# Minibinder variants against a Bacteroidota histidine kinase

The binder covered a surface of a Bacteroidota histidine kinase formed by two helical stretches and the loops and strand between them. Aromatic and aliphatic side chains lay there among charged groups and accessible backbone. All structures and binding outcomes described here were computed predictions, not measurements.

Target sequence, possibly a single domain of the kinase: MKMHRDILVIEDDEDDRDILQEIFKDLGYKNKLVFFSDSTQALDYIRRPEIEPFIIISDINMPKLGGFELRNIILEEELLSDKDIPYIFISNAQDEYSLKQANQLSIQGYIHKGTDYNKYKEKIRNLVDYWKENINTFSSKRT

Starting binder: SNWANRILTKEDQKELHEKISEILDEYGEYFGGKVKEIKRIAKILLPKFAHDSNQFFVHLMNVLQDFVPDDKIDLAKELVEEMKQ

Here is the predicted structure of the unmutated complex.
């Protein structure tokens, strides 16, 4: 089932990756977590035909290929967009301007990291749980 | 609930935003003086997720969590459930 497939996490900062790894351990999902510190490596990975992740969680500000740029490539490449993978941004910014920029893209979530571990964990849980219940009716071309 | 599991017309979005705004005003002391900002964020989110109101409420819940005190996450959950009524 789609909801059991891999969760991809793209985050270039080692400390932020460590926090996310701890969060997902605490949440206890059975999904395999695949971390990328480099978004270009993540892109090469999802281009492989046999790779069909459940969800992508991506930082916005990354070297080489930023999160908005990565999402645009996924939307523009028919073979990638046909995989219908929900895409969630994580960001240090929670304001009207940042949200409007994210809304110009077809995305399935936006999470403000914040400074509180439990709040950050619960925001991830809320979106991941939502998509586990709704992934079978999702089409990236309708959003 | 009246607002859960729906596709929201533009009229629905306006009505729901008014209800959300009323509840935020009533509980405004818990949002650190940021009720106006939350109302603007909700107004941005509504047309984006109009095709699935449940998705809108998930994002609204995450927004409210950022503004309540750390020990008031359960209050934010209760308010979102009230907003769905």
């Amino acid at each position: 089932m789609k909801m059991h497939r891999d969760i991809l996490v793209i985050e270039d900062d080692e400390d932020d990756r460590d926090i996310l790894q701890e969060i997902f351990k605490d949440l206890g999902y059975k999904n395999k977590l695949v971390f990328f510190s480099d978004s270009t490596q993540a892109l090469d990975y999802i281009r492989r035909p046999e790779i069909e992740p459940f969800i992508i969680i991506s930082d916005i500000n990354m070297p080489k290929l930023g999160g908005f740029e990565l999402r645009n490539i996924i939307l523009e490449e028919e073979l990638l967009s046909d995989k219908d993978i929900p895409y969630i941004f994580i960001s240090n910014a929670q304001d009207e301007y940042s949200l409007k920029q994210a809304n110009q893209l077809s995305i399935q979530g936006y999470i403000h990291k914040g400074t509180d571990y439990n709040k950050y964990k619960e925001k991830i849980r809320n979106l991941v749980d939502y998509w586990k219940e709704n992934i079978n009716t999702f089409s990236s071309k309708r959003t | 609930s009246n607002w859960a599991n729906r596709i929201l017309t533009k009229e629905d979005q306006k009505e729901l935003h008014e209800k959300i705004s009323e509840i935020l005003d009533e509980y405004g002391e818990y949002f650190g003086g940021k009720v106006k900002e939350i109302k603007r964020i909700a107004k941005i989110l509504l047309p984006k997720f109009a095709h699935d109101s449940n998705q809108f409420f998930v994002h609204l819940m995450n927004v409210l969590q950022d503004f309540v005190p750390d020990d008031k996450i359960d209050l934010a959950k209760e308010l979102v459930e009230e907003m769905k009524q």

At the start, binder helix 2 lay against target Glu96, Leu99 and Lys100, while helix 3 ran along target Lys123, Asn126, Leu127 and Tyr130. Each design made replacements in the incumbent, the best binder so far, and was compared with it.

## Helix 3 and its neighbors

Val63→Ala with Asp66→Glu ranked lower than the starting binder. In helix 3, Val63 had only grazed target Gln94, whereas Asp66 had hydrogen-bonded to target Gln94 and His112 and formed a salt bridge with Lys123. The variant could not be placed reliably, so its contacts offered no explanation.

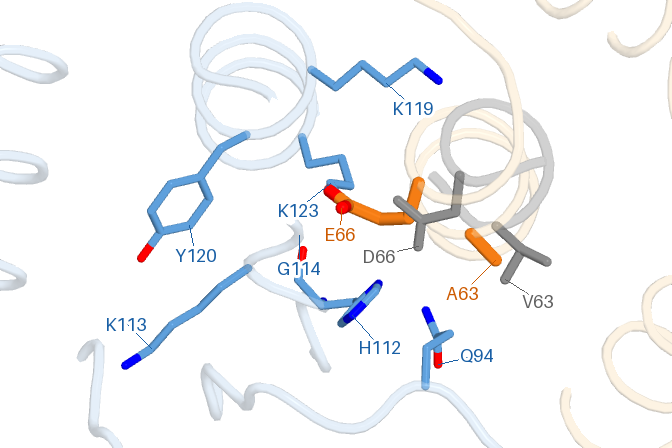
Asp66→Glu and Val63→Ala laid onto the earlier pose near target Gln94, His112 and Lys123, with old side chains gray, new ones orange and target residues blue. Each close-up shows one of several predicted models, with close polar atoms joined by dashes; the text goes by what most predictions agree on, which may be fewer bonds.

Gln55→Leu ranked far higher and became the incumbent. Both side chains rested against target Tyr130 from helix 3, but nonpolar leucine probably suited the aromatic ring better than a polar amide did. Binder Lys48 and His59 also gained hydrogen bonds to the backbone of target Asn103 and Tyr110, respectively, while binder Asp66 lost its bond to target Gln94.

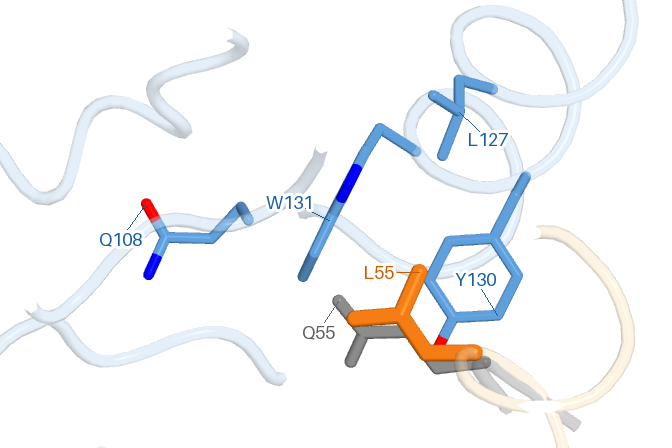
Gln55→Leu beside target Gln108, Leu127, Tyr130 and Trp131.

His59→Ser left the ranking about unchanged and was not kept. Histidine had lain against target Gly109 and Tyr110 and bonded to the latter's backbone; serine merely brushed target Leu127. New packing of binder Phe49 against target Ile107 and Gly109 may have offset the loss.

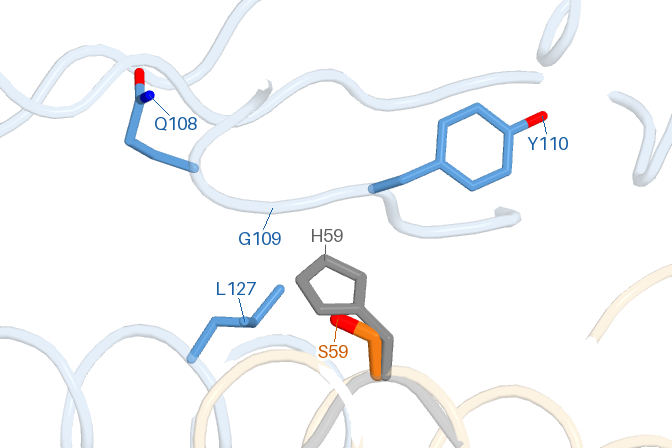
His59→Ser near target Gly109, Tyr110 and Leu127.

Asp52→Glu with Leu55→Arg was computed to be strongly unfavorable. Loop residue 52 lost its hydrogen bond to target Tyr130, while arginine lay against target Tyr130 and Trp131. A charge on this aromatic patch may have been costly, though the two effects could not be separated.

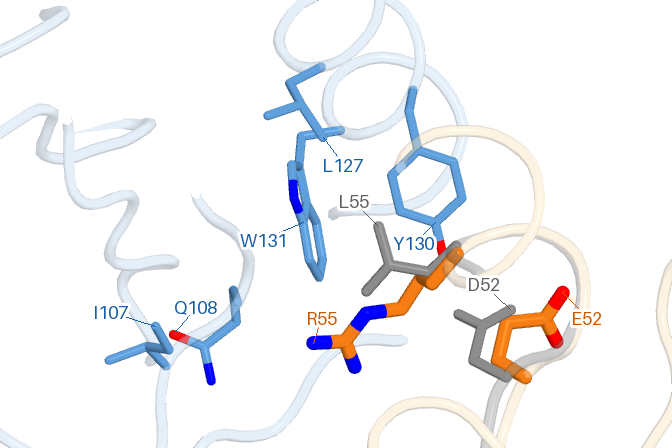
Leu55→Arg and Asp52→Glu around target Gln108, Tyr130 and Trp131.

On its own, Leu55→Asp ranked far lower. No dependable binding pose emerged. A short, strongly hydrated carboxylate was presumably a poor substitute for leucine against target Tyr130.

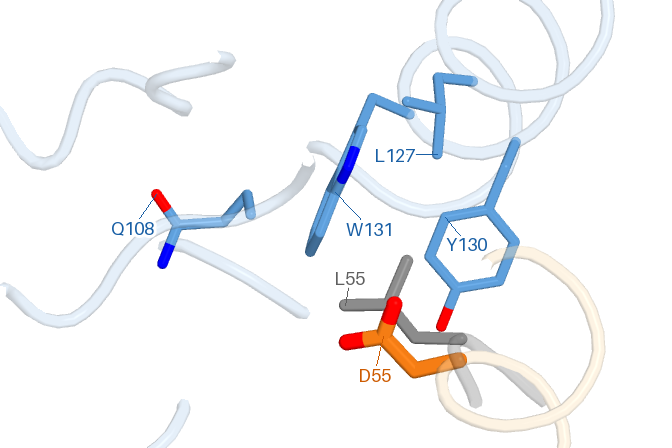
Leu55→Asp with target Leu127, Tyr130 and Trp131.

Pairing Ile44→Leu with Leu55→Phe was computed to be unfavorable. Position 44, in helix 2, still met target Glu96 and Lys100, and phenylalanine reached target Gln108 and Trp131 as well as Tyr130. However, binder His59 lost its bond to the target Tyr110 backbone, possibly because the larger ring disturbed the fit nearby.

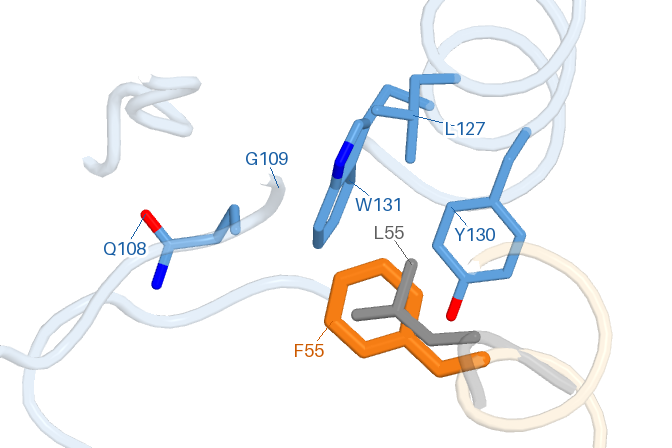
Leu55→Phe among target Gln108, Tyr130 and Trp131.

## Helix 2, helix 3 and the charged edges

The design carrying Lys48→Leu and Asp66→Ser ranked far lower. Lys48, in helix 2, had hydrogen-bonded to the backbone of target Asn103 and Leu105, which a leucine side chain cannot do. Ser66 kept neither the bond to target His112 nor the salt bridge to Lys123. The binder adopted a different pose, with Leu48 against target Ile111 and Leu127, suggesting that the lost polar contacts had helped orient it.

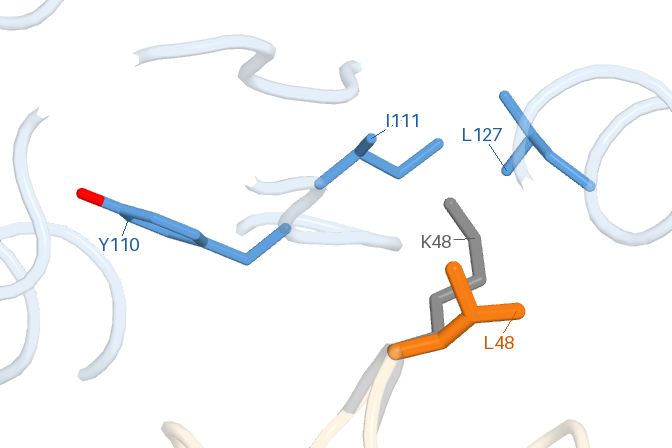
Lys48→Leu near target Tyr110, Ile111 and Leu127, with the old binder laid onto the new pose.

Together, Val58→Ala and Asp70→Leu were computed to be highly unfavorable. Valine had nestled against target Asn126, Leu127 and Tyr130 from helix 3, and the smaller alanine scarcely reached Leu127. In the following loop, Leu70 touched target Asp116 and Lys119 but gave up the salt bridge to Lys119. Either lost packing or a nonpolar group among charges could have been responsible.

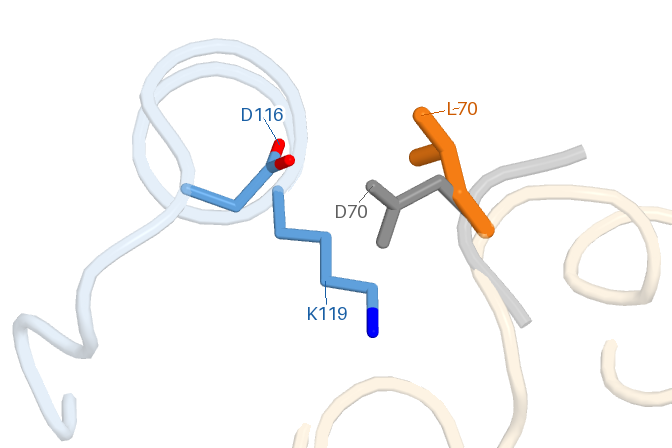
Asp70→Leu beside target Asp116 and Lys119.

Glu37→Lys with Lys77→Arg ranked about level with the incumbent, which stayed. Lys37, in helix 2, gained a glancing contact with target Gln94, and position 77, in helix 4, lost one with target Glu122. Both sites appeared peripheral.

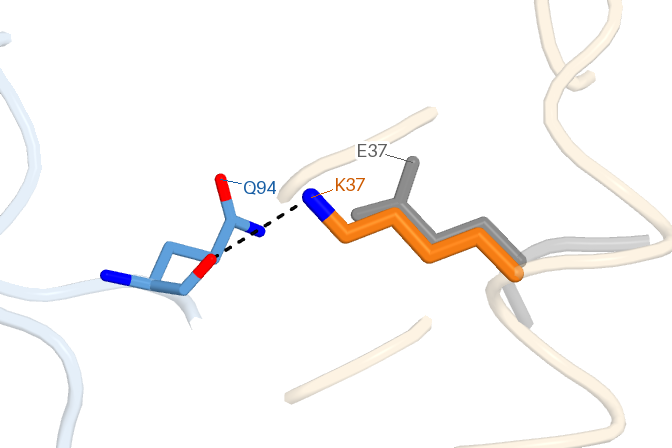
Glu37→Lys near target Gln94.

Ile73→Glu was computed to be neutral and was set aside. This helix 4 isoleucine had only skimmed target Lys119, and glutamate found no lasting partner despite that nearby positive charge.

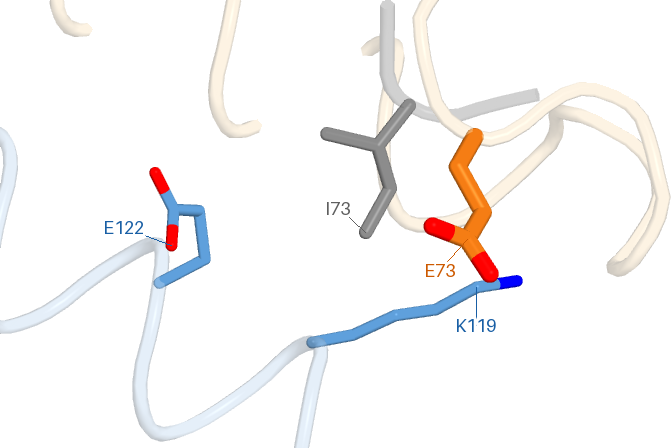
Ile73→Glu near target Lys119 and Glu122.

With Asn62→Asp, the binder ranked far lower. This helix 3 residue still touched target Lys123 and bonded to Asn126, but its hydrogen bond to the Lys123 backbone disappeared. The likely reason was that asparagine can donate a hydrogen to a backbone carbonyl, whereas charged aspartate cannot. Binder Val58 also lost its packing against target Tyr130.

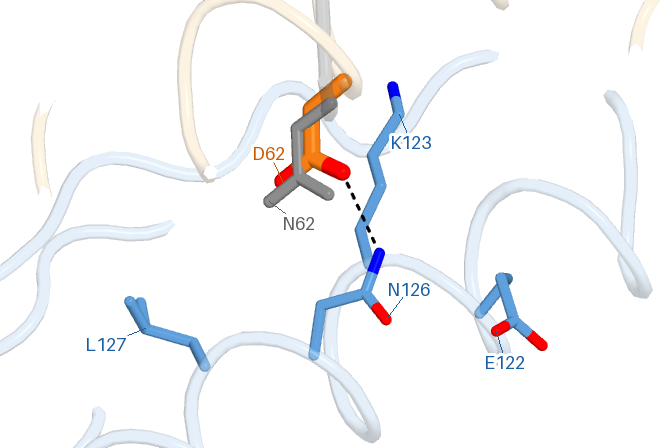
Asn62→Asp among target Glu122, Lys123, Asn126 and Leu127.

Ile44→Tyr made little difference to the ranking and was not retained. Tyrosine preserved the contacts with target Glu96 and Lys100, reached Leu99, and added hydrogen bonds to Glu96 and, through its own backbone, Asn103. The contacts did not explain why these additions brought no gain.

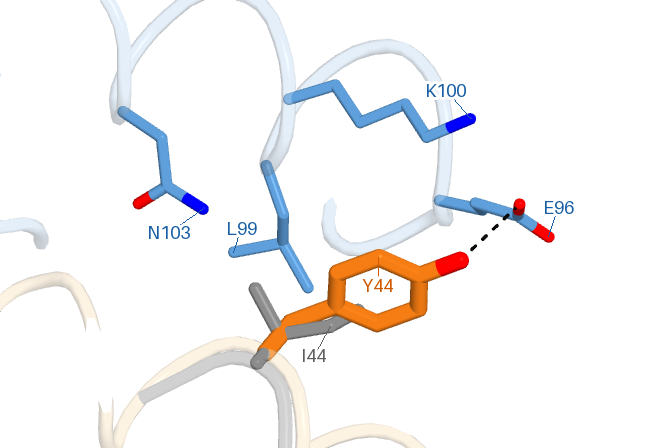
Ile44→Tyr against target Glu96, Leu99, Lys100 and Asn103.

Asp52→Thr ranked about the same, leaving the incumbent in place. Threonine lost the hydrogen bond to target Tyr130 and hardly met that residue, suggesting that the bond was dispensable.

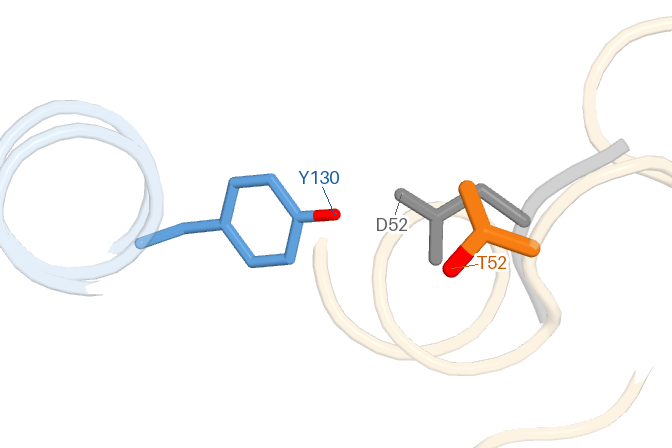
Asp52→Thr beside target Tyr130.

Combining Ile44→Asn and Asn62→Trp was computed to be strongly unfavorable. Asn44 made only faint contact with target Glu96 and Leu99. Tryptophan spread across target Ile111, Lys123, Asn126 and Leu127 and kept the Asn126 hydrogen bond, but the bond to the Lys123 backbone was lost and the pose shifted. That loss echoed Asp62, although reduced packing at position 44 may have contributed.

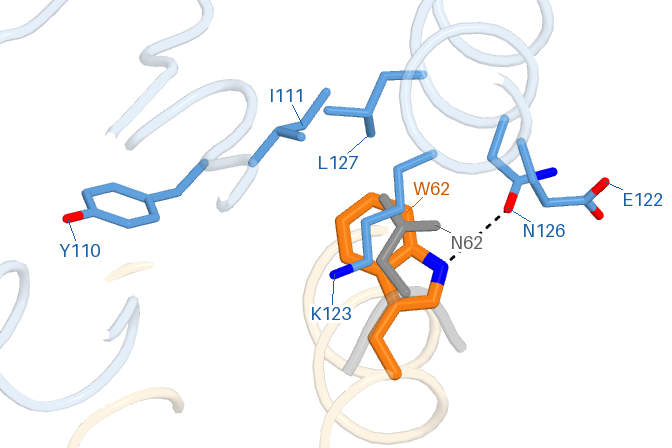
Asn62→Trp among target Ile111, Lys123, Asn126 and Leu127.

## The target's loops and strand

Arg40→Asp with Asp70→Ser ranked higher, and both replacements entered the incumbent. Position 40, in helix 2, gave up its salt bridge to target Glu96 and had no stable partner. Ser70 lost the bridge to target Lys119 but hydrogen-bonded to target Asp116, where aspartate had faced a like charge. Binder Leu55 also reached target Trp131. Relieved repulsion or adjusted packing may have helped, but neither replacement could be credited alone.

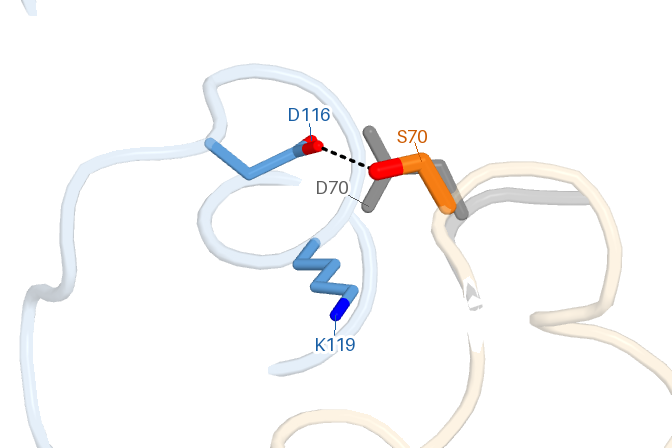
Asp70→Ser beside target Asp116 and Lys119.

His59→Gln was computed to be favorable and was carried forward. Glutamine kept the hydrogen bond to the target Tyr110 backbone and leaned on Tyr110 instead of Gly109. Binder Lys48 exchanged some earlier contacts for backbone-to-backbone bonds with target Ser106 and Ile107, and binder Phe49 settled against Ile107. The flexible amide may have let helix 2 sit better along this target loop.

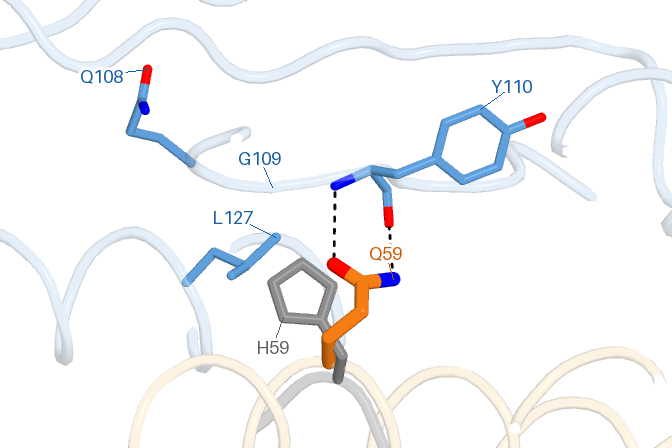
His59→Gln near target Gln108, Gly109 and Tyr110.

His51→Thr ranked on a par with the incumbent and was not adopted. This loop residue moved from target Ser106 to Thr143, bonding to its backbone, while binder Lys48 lost its backbone bonds with target Ser106 and Ile107. Gains and losses may have cancelled.

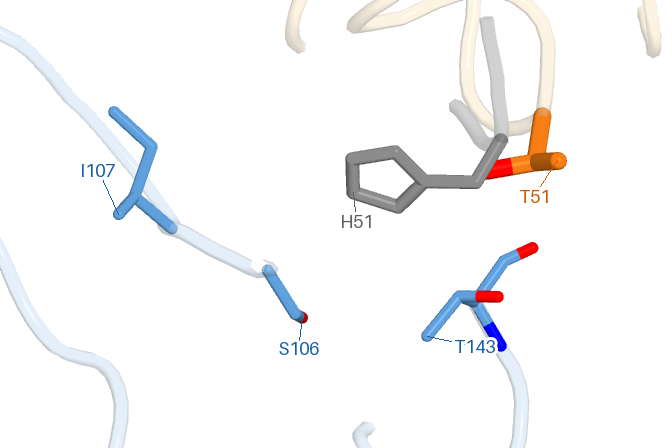
His51→Thr with target Ser106, Ile107 and Thr143.

The reversal Ser70→Asp was computed to be roughly neutral, so serine stayed. Aspartate restored both the salt bridge to target Lys119 and the like-charge approach to Asp116. Serine therefore seemed to offer little by itself, at least in this background.

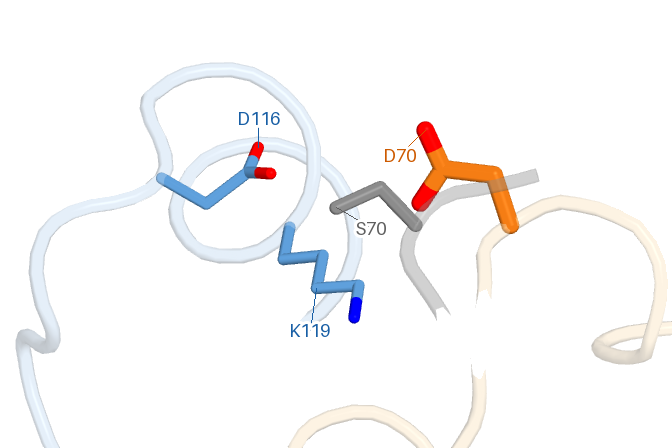
Ser70→Asp beside target Asp116 and Lys119.

Lys48→Glu with Gln59→Arg ranked far lower. Lysine had bonded to the backbone of target Leu99 and Gln104, and its main chain had paired with Ser106 and Ile107. Glutamate, whose carboxylate is ill suited to backbone carbonyls, only grazed Gln104. Arg59 bonded to target Asn103 and Ser106 instead of Tyr110, so either replacement may have contributed.

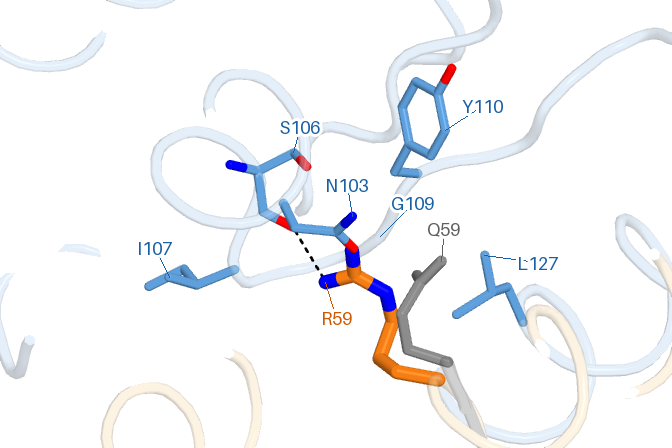
Gln59→Arg among target Asn103, Ser106 and Tyr110.

## The whole interface

The best design carried Arg40→Asp, Gln55→Leu, His59→Gln and Asp70→Ser. It ranked far higher than the start, and its interface was predicted with confidence.

Its sequence: SNWANRILTKEDQKELHEKISEILDEYGEYFGGKVKEIKDIAKILLPKFAHDSNLFFVQLMNVLQDFVPSDKIDLAKELVEEMKQ

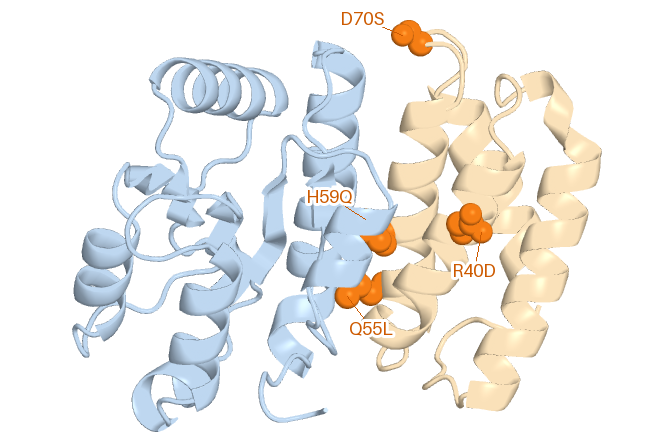
The final complex, with the target pale blue, the binder pale orange and side chains that differ from the start as orange spheres.

The predictions favored an aliphatic contact with target Tyr130 and Trp131, best supplied by binder Leu55, with Val58 packed alongside. Among polar side chains, they favored Asn62 donating to the target Lys123 backbone and Gln59 meeting the target Tyr110 backbone, although serine had matched histidine at 59 without that bond. Binder Lys48, facing the target loop's backbone, and Asp66, paired with target Lys123, also appeared worth keeping, but like Val58 they were only replaced in combination.

Binder positions 37, 44, 51, 52, 70, 73 and 77 each tolerated some change. The predictions argued most directly against aspartate at 55 or 62. Paired replacements also cautioned against arginine or phenylalanine at 55, tryptophan at 62, a smaller side chain at 58, and removing the lysine at 48.